User: What is the target, and where does the nanobody meet it? Here are the sequences.

Target: MKTANAGDLPASCLVEQQDGTLSLTVHVQPRASRTRLCGLHGNAVKLGITAPPLDGRANDMVIEFLARLFRLPKSALTIKTGHQSRAKILTIRTLSLQEAAGILELALRK

Starting nanobody: QVQLQESGGGLVQAGGSLRLSCAASGSISSDDLMGWYRQAPGKQREFVAISLDGNSYWAGSVKGRFTISRDNAKNTVYLQMNSLEPEDTAVYYCNVKTPDGSYWGQGTQVTVSA

Backbone model:
Amino acid sequence: MKTANAGDLPASCLVEQQDGTLSLTVHVQPRASRTRLCGLHGNAVKLGITAPPLDGRANDMVIEFLARLFRLPKSALTIKTGHQSRAKILTIRTLSLQEAAGILELALRK
Amino acid sequence: QVQLQESGGGLVQAGGSLRLSCAASGSISSDDLMGWYRQAPGKQREFVAISLDGNSYWAGSVKGRFTISRDNAKNTVYLQMNSLEPEDTAVYYCNVKTPDGSYWGQGTQVTVSA
């Protein structure tokens, strides 16, 4: 896929909060063959993970993958909502909105 | 473990061009995220451009005027700045993000006069 959603991230997918942190909306697709970004799902980034759904290992895998993607320590990411849901919202610290959007858009083009 | 050295800054008239270089020492992978940021007096440091895996992304304020490029053999990232405007005046910083951490250069001053 040559171009996937470059410059077209949904407005609610990645949002800067009043305290300067970012909110990222993720839709988790469990039992994938490998952990990877799978495009967009509505207003969320679709993330495939290899773990079974809806447990602590799934949450750890989401955090580990996204920390690696954004080149941040895992402590910079936390799950704000959706610990027991495929629909998750994460808080990302120490990253600007434009920087995060750029990293996501470049990653989605792969 | 990564050291960065920026160069190429200076004084230029509006409409002019400058090319910044950032040479990295230490272990840099082609998968590491390299980029440019800038800080104008009295303002927060802001994102300018990033390069990853041969692809690039720019802040809206510099789109069409700045080009980021990367020479992996030399561990160097470049910022070509064209059609410079006085609001581009800032200290420009190189940044590399690796699994080990985020590394910054000391910065290079770019001053654009009317």

Model: The target is the bacterial UPF0235 protein A2521_10465. The site is mostly helical: the target's Gly102, Ile103 and Leu106 offer a nonpolar patch, bordered by charged residues including Arg71, Glu99 and Lys110. Nanobody numbering is sequential along the chain. Every structure and outcome here is computed, and none has been checked by experiment.

Each candidate is compared with the incumbent, the best design so far.

User: With glutamate in place of Lys97, in CDR3, is the nanobody a tighter or a looser binder?

Model: Looser, by prediction. The binder's Lys97 lies against the target's Arg71 and forms a salt bridge with its Glu99. Glutamate would put like charges together, which may be why this candidate has no reliable pose.

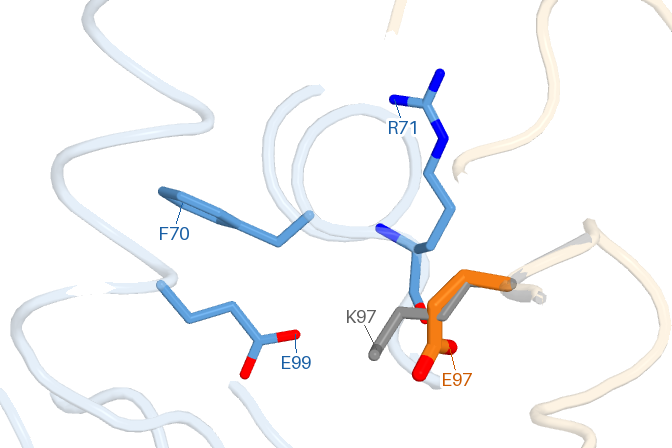
Glutamate in place of Lys97 near the target's Phe70, Arg71 and Glu99, with the old side chain gray, the new one orange and target residues blue. These views use one predicted model apiece and draw its polar contacts as dashes; the text follows the consensus of the predictions, so the two can differ.

User: Is aspartate in place of Tyr57, in CDR2, bad news for binding?

Model: Yes, predicted binding suffers. The tyrosine covers the target's Gly102, Glu105 and Leu106, whereas the candidate cannot be placed with confidence. Aspartate probably covers too little of the helix and brings negative charge toward Glu105.

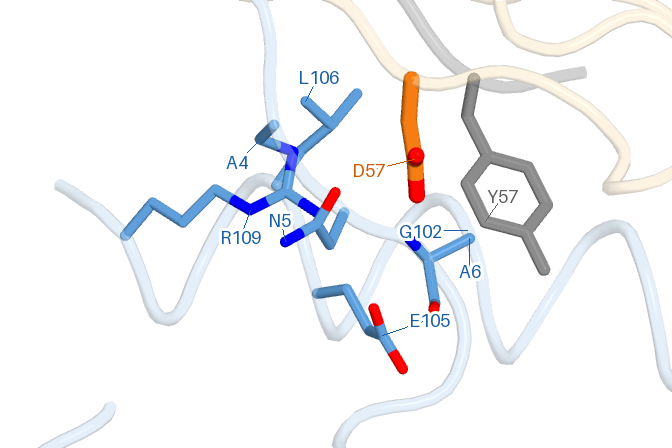
Aspartate in place of Tyr57, with the target's Gly102, Glu105, Leu106 and Arg109.

User: Would tryptophan in place of Leu52, also in CDR2, be preferred?

Model: No, the incumbent is expected to bind better. Its leucine rests on the target's Leu106, while tryptophan yields no dependable pose. The broad, rigid ring may not fit there.

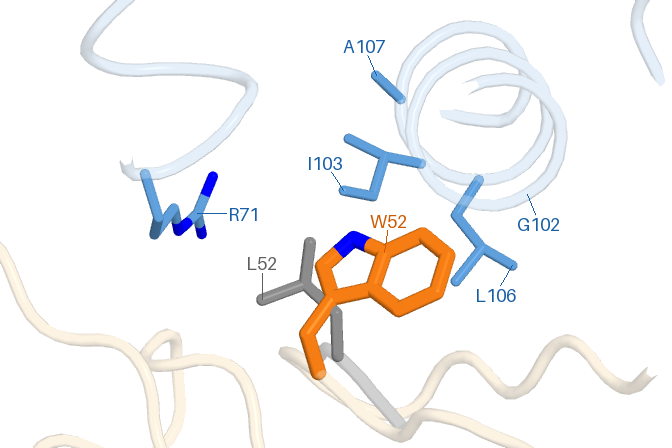
Tryptophan in place of Leu52, with the target's Arg71, Ile103 and Leu106.

User: And arginine in place of Leu52: tighter or looser?

Model: Tighter in the model, so this candidate becomes the incumbent. The contact with the target's Leu106 gives way to a position near its Arg71, a like charge, which does not explain the gain. Arginine's flexibility may let it fit where tryptophan cannot.

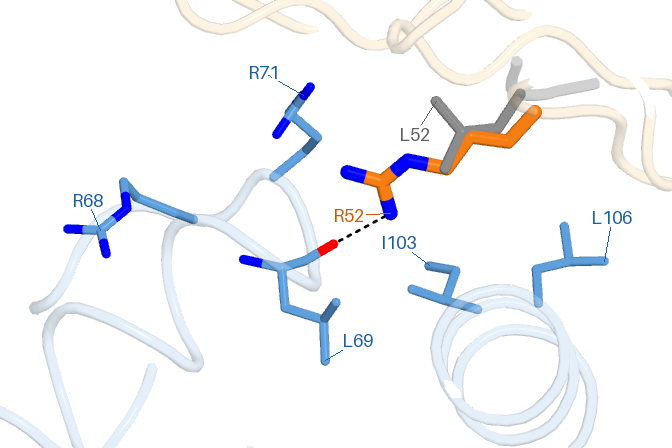
Arginine in place of Leu52, with the target's Leu69, Arg71 and Leu106.

User: Does leucine in place of Pro99, in the binder's CDR3, hurt binding?

Model: No, predicted binding rises greatly, and the substitution is kept. Proline only grazes the target's Arg71, but leucine lies against both Arg68 and Arg71. The binder's Arg52 also gains contact with the target's Leu69. Arginine has a hydrocarbon stem beneath its charged tip, which plausibly suits leucine's longer reach.

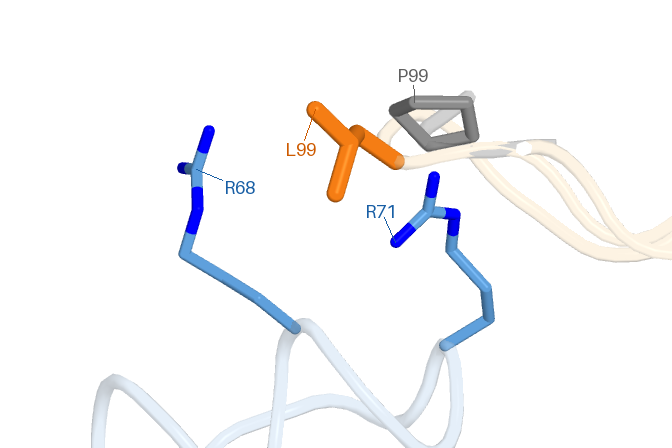
Leucine in place of Pro99, with the target's Arg68 and Arg71.

User: Would glutamate in place of Asp32, in CDR1, be favored over the incumbent?

Model: No, the prediction favors the incumbent. Asp32 forms a salt bridge with the target's Arg71, whereas glutamate holds no lasting contact. The binder's Ile50 also leaves the target's Leu106, and Arg52 loses its contact with Leu69, including a hydrogen bond to that residue's backbone. The charge is unchanged, so length appears to matter.

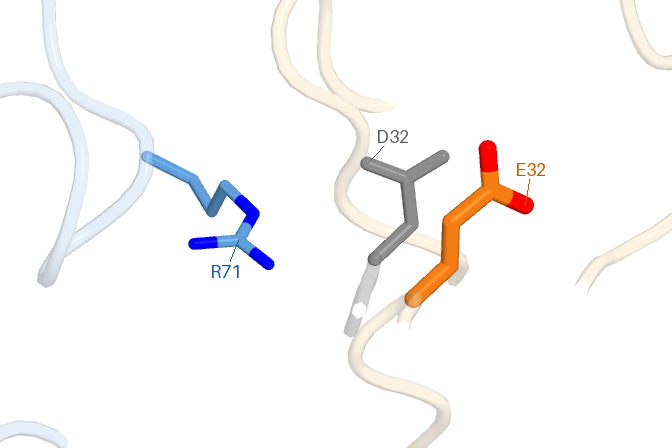
Glutamate in place of Asp32, with the target's Arg71.

User: Is binding tighter or looser with leucine in place of Asn55, in CDR2?

Model: Tighter, as computed, making this the incumbent. Asparagine just brushes the target's Leu106 and Arg109, while leucine settles against Arg109 and Lys110. Again, a nonpolar side chain seems to suit the stems of basic residues.

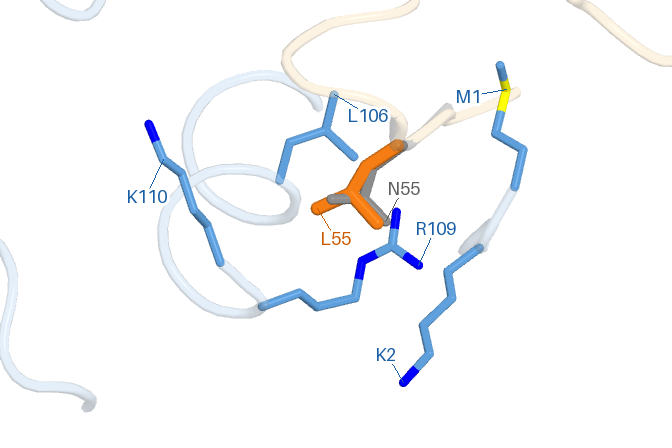
Leucine in place of Asn55, with the target's Leu106, Arg109 and Lys110.

User: Is phenylalanine in place of Asp31, in CDR1, bad news?

Model: Yes, modelled binding weakens. In the incumbent, Asp31 holds the target's Arg71 through a backbone hydrogen bond and a salt bridge. Phenylalanine keeps the backbone bond but cannot supply the charge, which likely accounts for the decline.

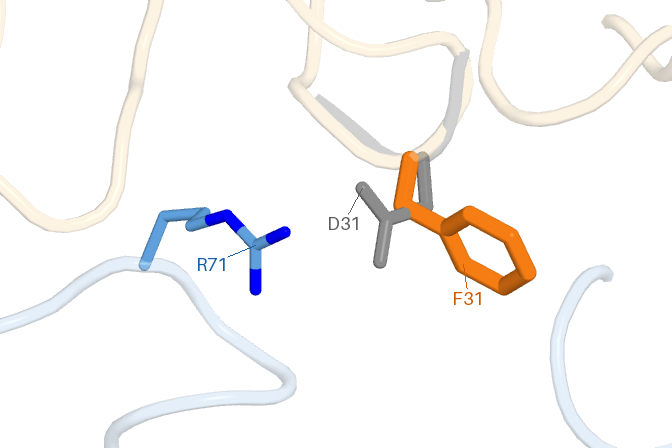
Phenylalanine in place of Asp31, with the target's Arg71.

User: Would tryptophan in place of Gly54, in CDR2, be preferred?

Model: No, the incumbent is predicted to bind far better. Neither residue keeps contact with the target, yet the binder's Ile50 loses the target's Gly102 and Leu106, and Arg52 loses its hydrogen bond to Leu69. Glycine permits backbone angles that other residues resist, so tryptophan may distort the loop.

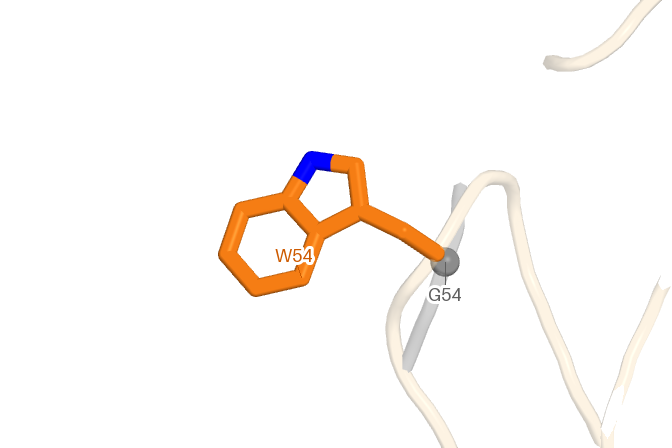
Tryptophan in place of Gly54, with no target residue near enough to draw.

User: Tighter or looser with threonine in place of Ser56, further along CDR2?

Model: Neither; predicted affinity roughly matches the incumbent's, and serine stays. Its backbone hydrogen bond to the target's Arg109 gives way to glancing contacts with Met1, Leu106 and Arg109, suggesting that this bond is not essential.

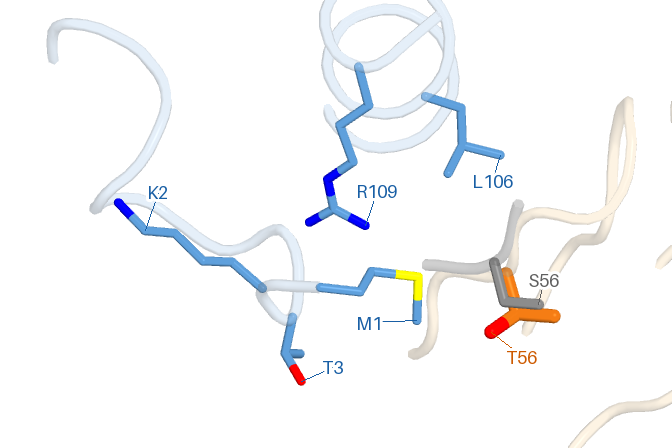
Threonine in place of Ser56, with the target's Met1, Leu106 and Arg109.

User: Does valine in place of Leu55 harm binding?

Model: Yes, predicted binding falls sharply. Leucine meets the target's Arg109 and Lys110, while valine meets Leu106 and Arg109. That shift hardly explains so large a drop. Valine is shorter and branches next to the backbone, so shape may matter as well as nonpolar character.

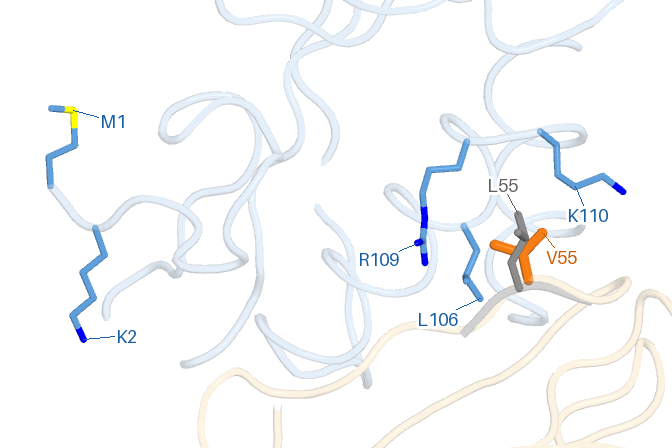
Valine in place of Leu55, with the target's Leu106, Arg109 and Lys110.

User: Would a candidate with isoleucine in place of Leu33, in CDR1, and isoleucine in place of Trp58, in CDR2, be preferred?

Model: Yes, it is expected to bind better, and both substitutions carry forward. Ile33 touches the target's Arg71 and Ile103, just as leucine does. Trp58 skims the target's Ala4 and Asn5, whereas Ile58 has no persistent contact. The binder's Leu55 also lets go of Lys110, so that contact seems dispensable. These changes do not explain the gain, and neither substitution can be credited alone.

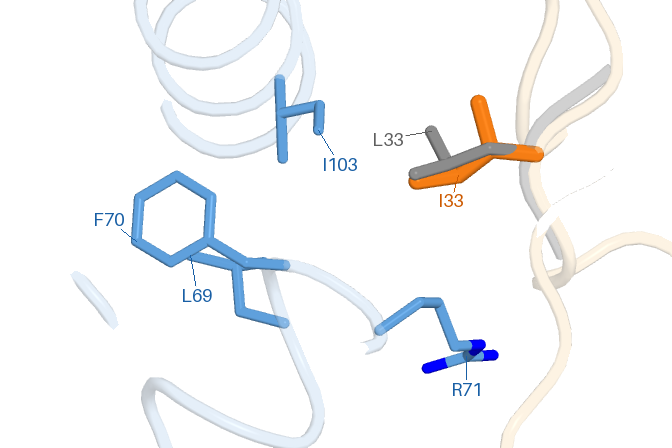
Isoleucine in place of Leu33, with the target's Leu69, Phe70, Arg71 and Ile103.

User: With proline in place of Asp32 and threonine in place of Ser56, is binding tighter or looser?

Model: Looser, the model says. Proline gives up the salt bridge to the target's Arg71 and finds no steady partner. Threonine trades the backbone hydrogen bond to Arg109 for a faint touch on Leu106, and the binder's Arg52 loses its hold on Leu69. Threonine alone is about neutral in an earlier design, so proline is the likelier cause, though this candidate cannot separate them.

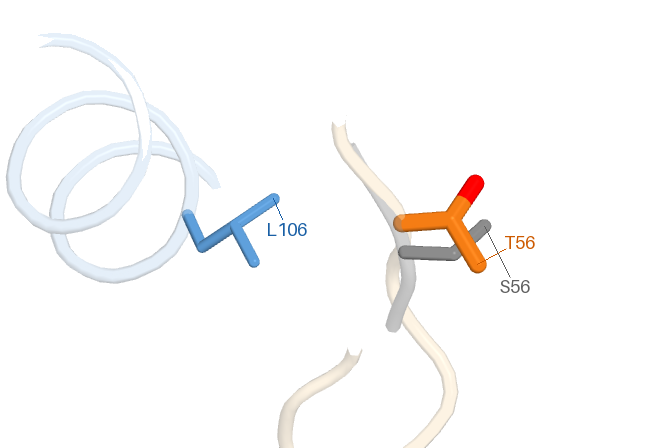
Threonine in place of Ser56, with the target's Leu106.

User: Is serine in place of Asp32 bad news?

Model: Yes, computed binding declines. Serine only grazes the target's Arg71, with no salt bridge. The binder's Gly60 gains a backbone hydrogen bond to the target's Gln98, but Arg52 again loses Leu69 and now sits near the like charge of Lys110. Every candidate replacing Asp32 loses that Leu69 contact, suggesting that aspartate also helps position Arg52.

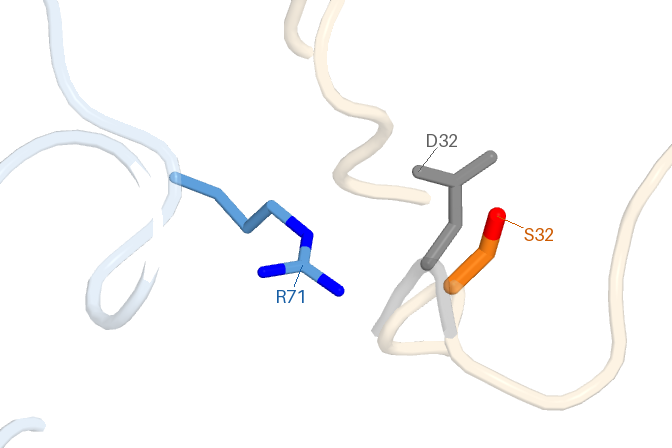
Serine in place of Asp32, with the target's Arg71.

User: On the current incumbent, would glutamate in place of Lys97 be preferred?

Model: No, the incumbent binds far better in the prediction. Lysine still lies against the target's Arg71 and pairs with Glu99, and glutamate again leaves no trustworthy pose. The gains elsewhere apparently cannot offset this charge reversal.

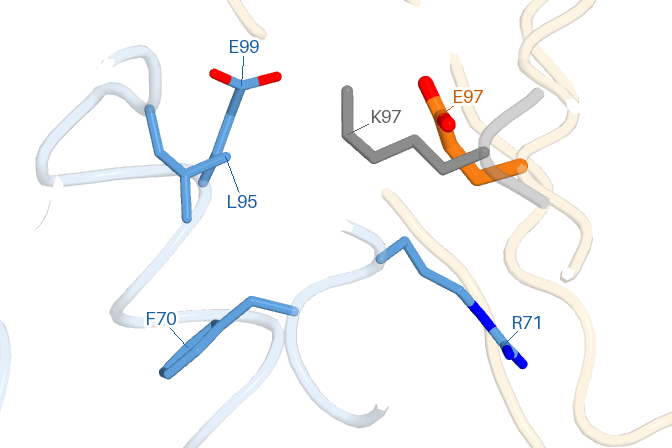
Glutamate in place of Lys97, with the target's Phe70, Arg71, Leu95 and Glu99.

User: Is glutamine in place of Asp53, in CDR2, tighter or looser?

Model: Neither; expected affinity is about the same, so aspartate stays. Both residues lie against the target's Lys110, with glutamine offering a hydrogen bond instead of a salt bridge. A neutral polar partner seems sufficient here.

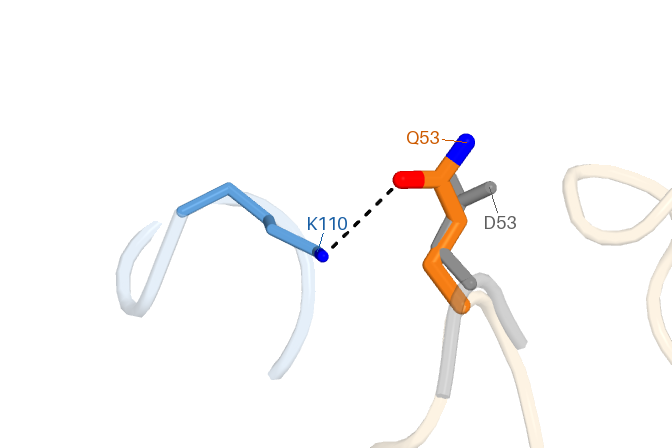
Glutamine in place of Asp53, with the target's Lys110.

User: Which design comes out best overall?

Model: The one with isoleucine in place of Leu33, arginine in place of Leu52, leucine in place of Asn55, isoleucine in place of Trp58 and leucine in place of Pro99. It is predicted to bind far better than the start, with a confidently modelled interface.

Final nanobody: QVQLQESGGGLVQAGGSLRLSCAASGSISSDDIMGWYRQAPGKQREFVAISRDGLSYIAGSVKGRFTISRDNAKNTVYLQMNSLEPEDTAVYYCNVKTLDGSYWGQGTQVTVSA

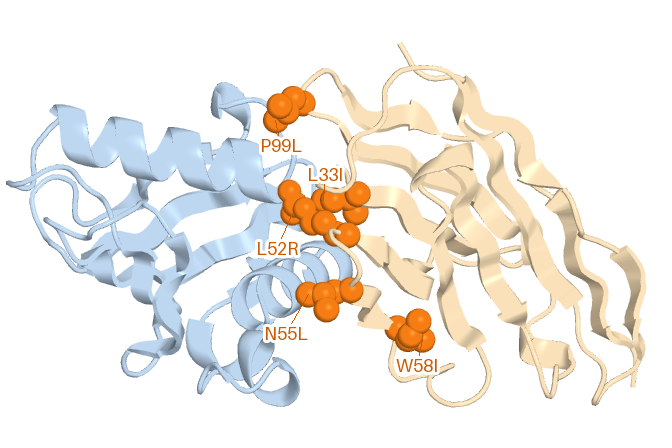
The whole final complex, with the target pale blue, the binder pale orange and side chains that differ from the start as orange spheres.

User: What does this target want from a binder?

Model: The predictions favor surrounding the target's Arg71 with both charge and nonpolar surface. The binder's Asp31 and Asp32 supply salt bridges, with Asp31 also reaching Lys110, while Ile33 and Leu99 lie alongside Arg71. Position 97 favors a positive side chain to pair with the target's Glu99. The framework's Tyr37 and Phe47 also meet Glu99, though neither is varied here.

Along the helix, the binder's Ile50 and aromatic Tyr57 cover the target's Gly102 and Leu106, and position 55 favors leucine against Arg109. Arginine is preferred at 52, where it ends up hydrogen bonding to the backbone of the target's Leu69, and glycine at 54. There is more latitude at 53, which accepts glutamine, and 56, which accepts threonine.

The predictions argue against acidic residues at binder positions 57 and 97, tryptophan at 52 or 54, and trading away either CDR1 aspartate. Even similar side chains need care: glutamate at 32 and valine at 55 keep the general chemistry, yet both weaken predicted binding.